User: The target is Protein yippee-like: MANNSKQGKTSKDEEGPTPPHQVYLNGDQVYTCSGCHTHLAKNDDIISKGFQGRHGRAYLFKAVHNIRLGPKEDRVLMTGLHSVADISCIVCSGVVGWVYIYAFEDSQKYKEGKYIVEKAKISKENFWVQRT

The starting binder is: MNEEEIEKLKKKARKYIKKAEKTGDRKDAEILEALAIALYRAFKKRGKPTEEDRKLIKEVAKVLEKYYPQ

All structures and binding outcomes here are computed rather than measured.

I'm thinking about Q70D for the binder. Is it worth it?

Model: Probably not; binding is predicted to fall. Q70 ends the binder's terminal loop and rests against target L77. A shorter, charged aspartate may suit that hydrophobic neighbor poorly, though this variant cannot be placed reliably.

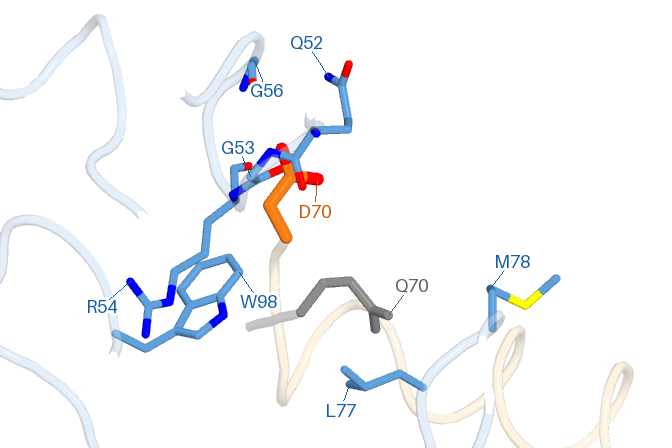
Q70D is overlaid on the earlier pose near target L77, with the old side chain gray, the new one orange and target residues blue. Here and below, any dashes link polar atoms that lie close in one sampled model; some don't hold up in repeat predictions, and the text doesn't count them.

User: Imagine the binder with only K44Y. How would its affinity compare?

Model: Predicted affinity is roughly unchanged. K44, in binder helix 2, touches target F104. Tyrosine keeps that contact and adds hydrogen bonds to target E105 and the F104 backbone, without evident benefit. The starting binder remains the reference.

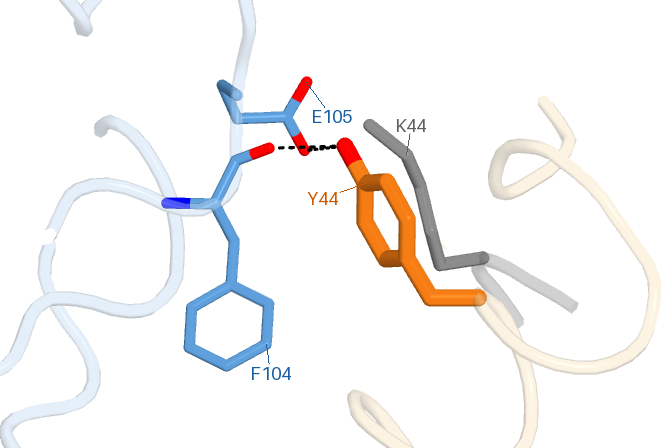
K44Y is shown beside target F104 and E105.

User: Would I37V be a step backward?

Model: No, it is a large predicted step forward, and becomes the reference. In helix 2, I37 contacts target D74, while valine meets both D74 and L81. Elsewhere, binder A61 gains target L77, and the backbones of binder Y67 and Q70 form hydrogen bonds with target R54 and Q52, respectively. Removing one carbon may let the whole binder settle more snugly.

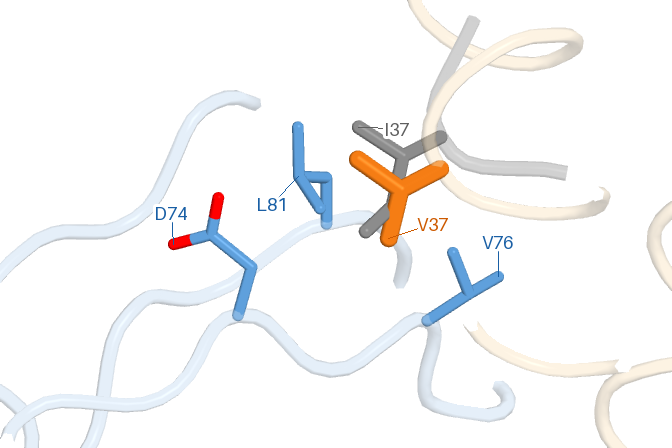
I37V is shown with target D74, V76 and L81.

User: Does V37L gain or lose affinity against that reference?

Model: It loses a great deal of predicted affinity. Valine sits against target D74 and L81, whereas leucine yields no dependable bound arrangement. Since isoleucine also trails valine, space here is probably tight.

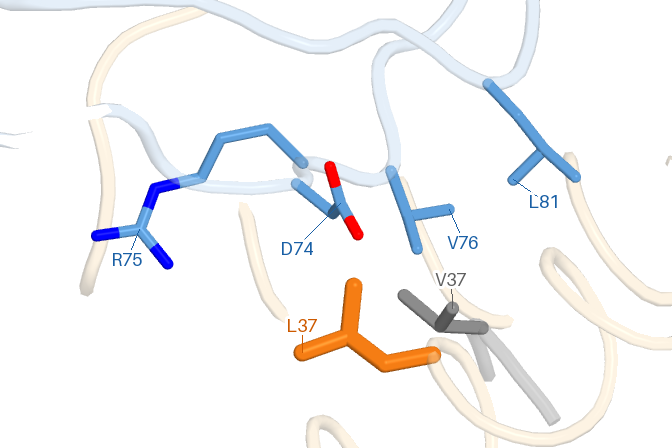
V37L appears near target D74, V76 and L81.

User: Does A61T make the binder less effective?

Model: Yes, far less effective in the predictions. A61, in helix 3, nestles against target V76, L77 and M78. The variant's placement is uncertain, but threonine's branched, polar side chain plausibly fits this hydrophobic patch badly.

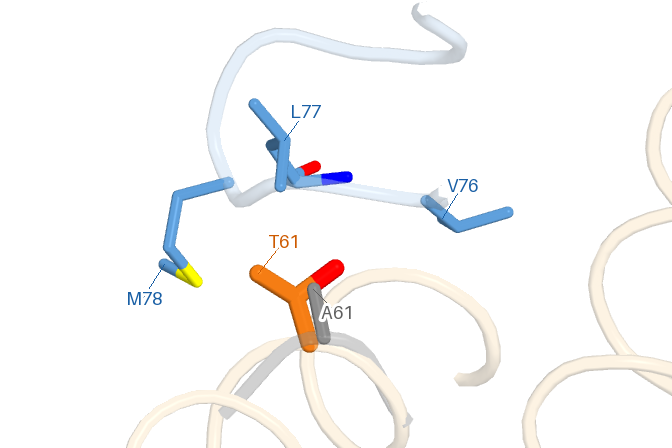
A61T is overlaid on the earlier pose beside target V76, L77 and M78.

User: Is Q70D worth making with V37 in place?

Model: Probably not; binding is predicted to fall sharply. Q70 now touches target Q52 and L77, its backbone bonds to target Q52 and Y100, and its side chain hydrogen-bonds to the target's M78 backbone. Aspartate gives no trustworthy pose, perhaps because it lacks glutamine's reach and hydrogen-donating amide.

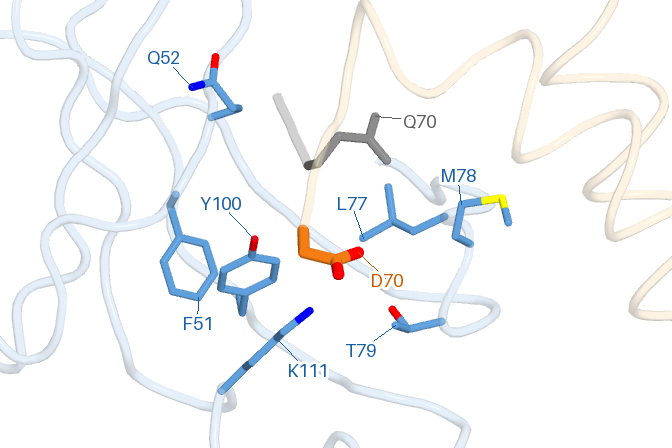
Q70D is shown among target Q52, L77, M78 and Y100.

User: How would a variant differing only by R41Q compare?

Model: Its predicted affinity is much lower. R41, in helix 2, forms a salt bridge with target D74 and leans on L81. Neutral glutamine holds no lasting contact, and the backbone bonds from binder Y67 and Q70 to target R54 and Q52 vanish too. The charge pair may help anchor the wider interface.

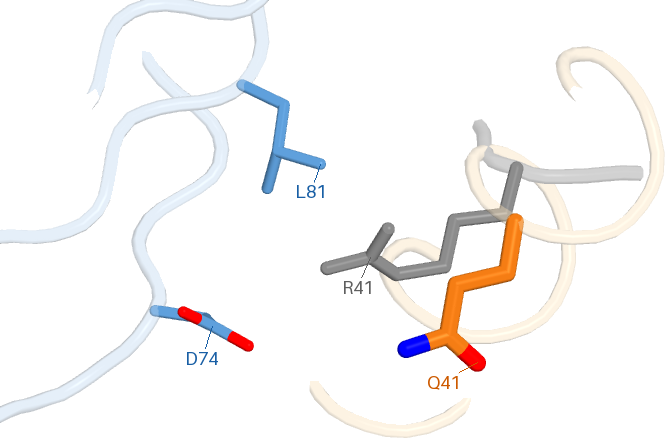
R41Q appears beside target D74 and L81.

User: Would E33N be a step backward?

Model: No, it is predicted to improve binding, and joins I37V in the reference. E33, in helix 2, lies against target R75 and hydrogen-bonds to the V76 backbone. Asparagine keeps both contacts and adds a bond to the target's D74 backbone. Its amide can both donate and accept hydrogen bonds, which likely suits this strand.

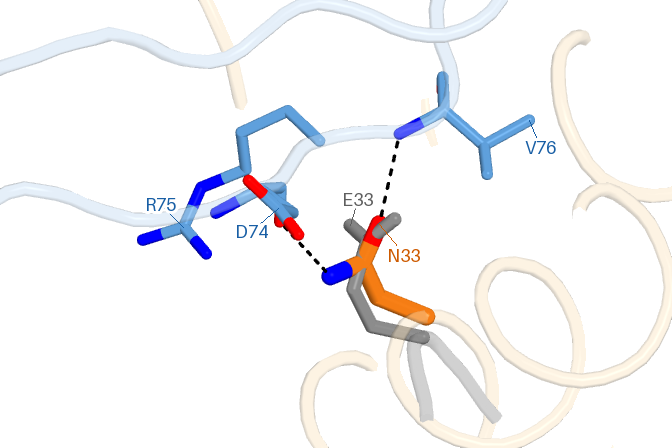
E33N is shown along target D74, R75 and V76.

User: Does K44Y gain or lose affinity on this reference?

Model: Neither; modelled affinity is conserved. Lysine now forms a salt bridge with target E105. Tyrosine replaces it with a hydrogen bond and contact with target F104, apparently an even trade. K44 stays.

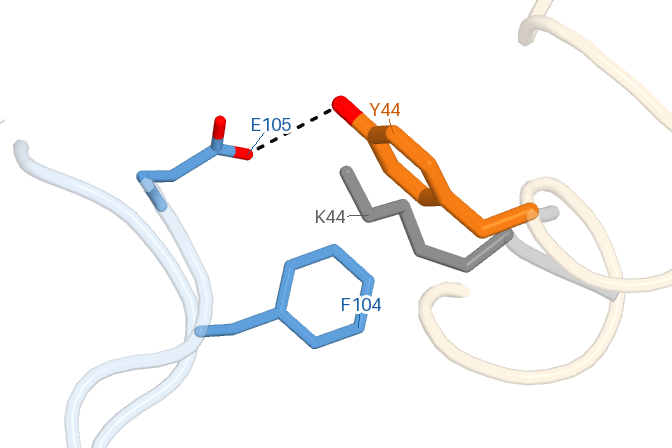
K44Y appears next to target F104 and E105.

User: Does V63T make the binder less effective?

Model: No, it is expected to bind about equally well. Neither residue at this helix 3 position engages the target consistently, which may explain why the added hydroxyl is tolerated. The reference keeps V63.

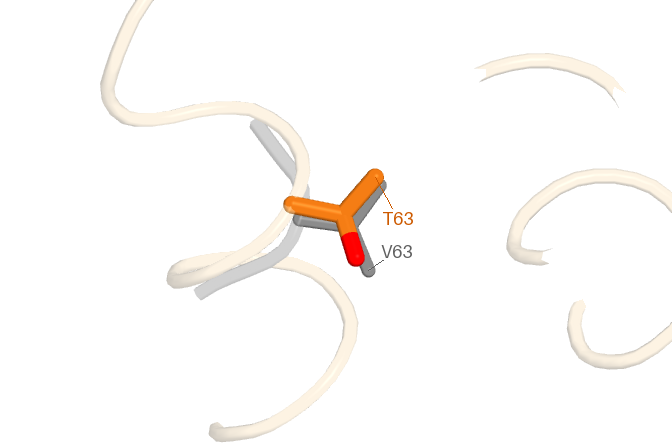
V63T is shown with no target residue close enough to draw.

User: Is the mutation A61E worth making?

Model: Probably not; a steep drop in binding is predicted. Glutamate touches target L77 and M78 as alanine does, but binder N33 loses its contact with target R75, and binder R41 with target L81 and F104. Accommodating a longer, charged residue may shift helix 2.

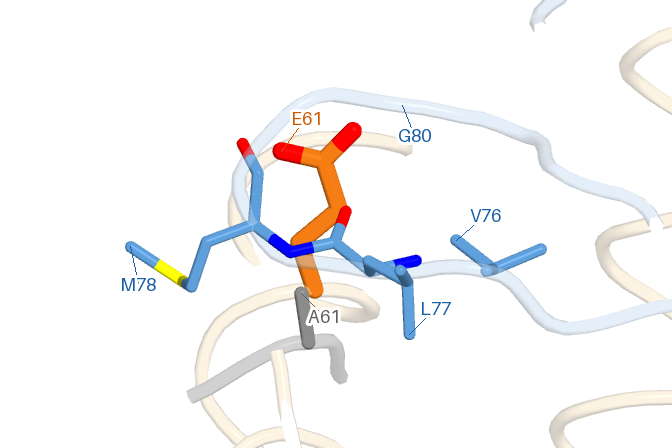
A61E is shown near target V76, L77 and M78.

User: Imagine changing only A36F. How would affinity compare?

Model: Computed affinity is far below the reference. Both residues contact target V76 from helix 2, while target F104 exchanges binder R41 for K44. These small changes hardly explain the loss, though the ring may be too bulky.

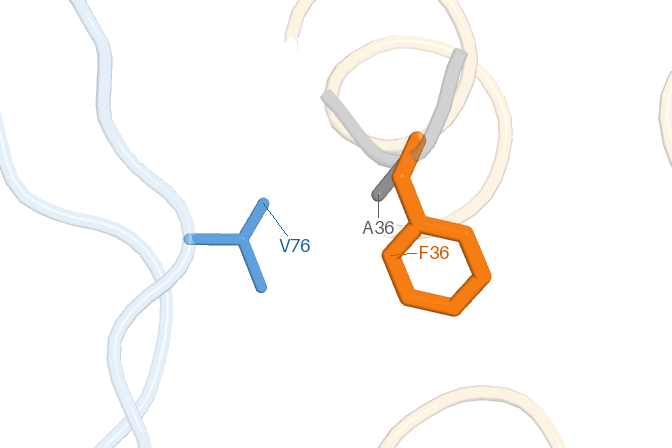
A36F appears beside target V76.

User: Would R41K be a step backward?

Model: No, the prediction is more like standing still. Lysine preserves the salt bridge to target D74 and the contacts with L81 and F104. Set against glutamine's result, this suggests that a long, positive side chain is what matters. R41 stays.

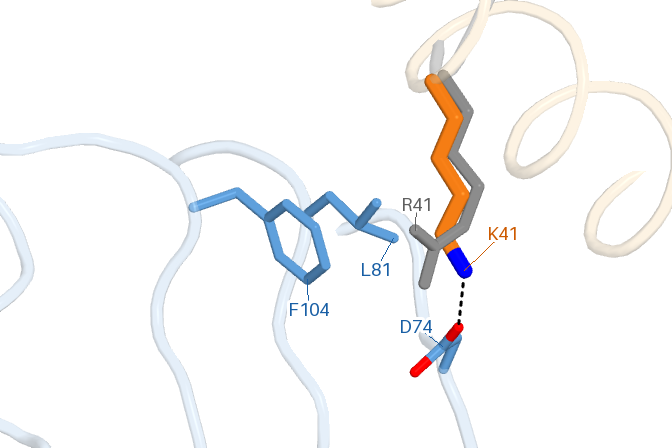
R41K is shown with target D74, L81 and F104.

User: Does N33M gain or lose affinity?

Model: It loses predicted affinity. Methionine lies against target R75 and V76 but gives up asparagine's hydrogen bonds to the D74 and V76 backbone. Binder Y68 also parts from target W98. Hydrophobic contact seems a poor substitute for bonding to the strand.

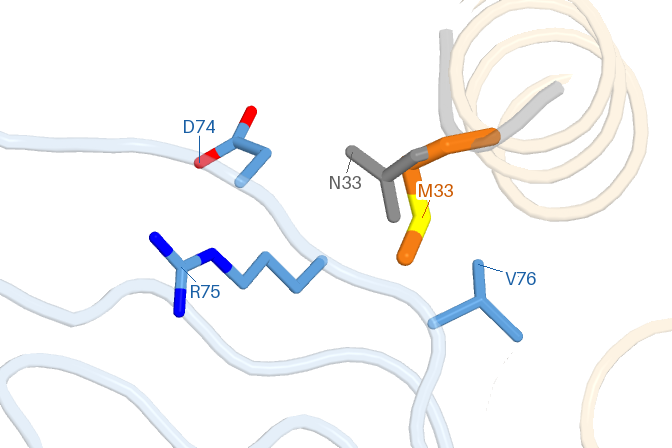
N33M appears along target D74, R75 and V76.

User: Does A36E make the binder less effective?

Model: Yes, predicted binding is much weaker. Alanine's methyl meets target V76, while the glutamate variant has no convincing placement. With phenylalanine also disfavored, size is a likely problem, and charge beside valine may add to it.

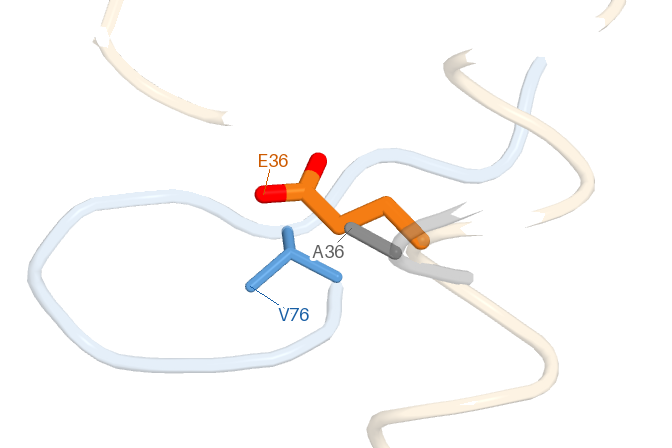
A36E is shown next to target V76.

User: I'm considering A61F. Is it worth it?

Model: Probably not; binding is predicted to weaken greatly. Phenylalanine retains target L77 and M78, but binder R41, Y68 and Q70 lose their packing against target F104, W98 and Q52, respectively. Alongside threonine and glutamate, this suggests there is little room beyond alanine, whatever the chemistry.

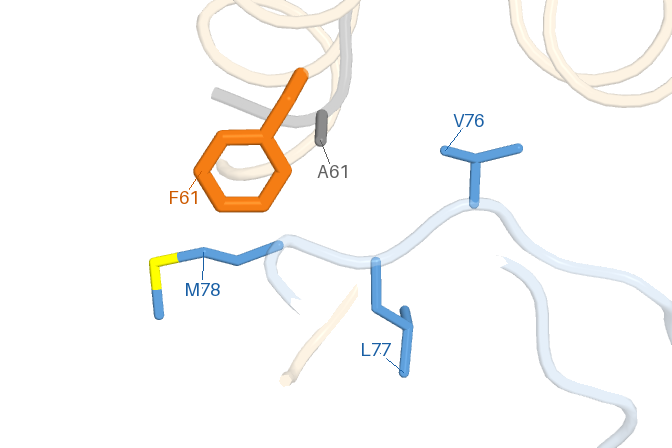
A61F appears with target V76, L77 and M78.

User: Which design is best overall, and what does this target want from a binder?

Model: E33N/I37V is best, with far better predicted binding than the start: MNEEEIEKLKKKARKYIKKAEKTGDRKDAEILNALAVALYRAFKKRGKPTEEDRKLIKEVAKVLEKYYPQ

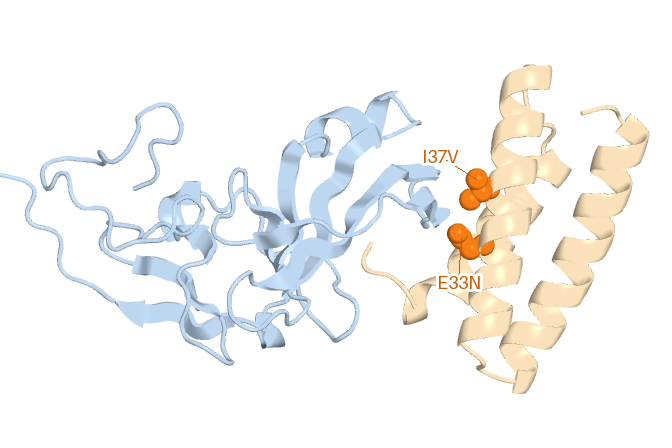
The final complex shows the target in pale blue and the binder in pale orange, with the E33N/I37V side chains as orange spheres.

The predictions favor a close fit against the target's D74 to L81 stretch, using small binder residues: A36 against V76, V37 against D74 and L81, and A61 against L77 and M78.

Around these, they favor asparagine at binder position 33 to bond with the target's backbone, arginine or lysine at 41 to pair with target D74, and glutamine at 70 to tie the terminal loop to target Q52 and M78. Binder Y40, Y68 and P69 also make contact, though no variant tests them. Position 44 accepts lysine or tyrosine, and 63 valine or threonine.

The predictions argue against larger side chains at 36, 37 and 61, losing the positive charge at 41, trading hydrogen bonds for hydrophobic contact at 33, and aspartate at 70.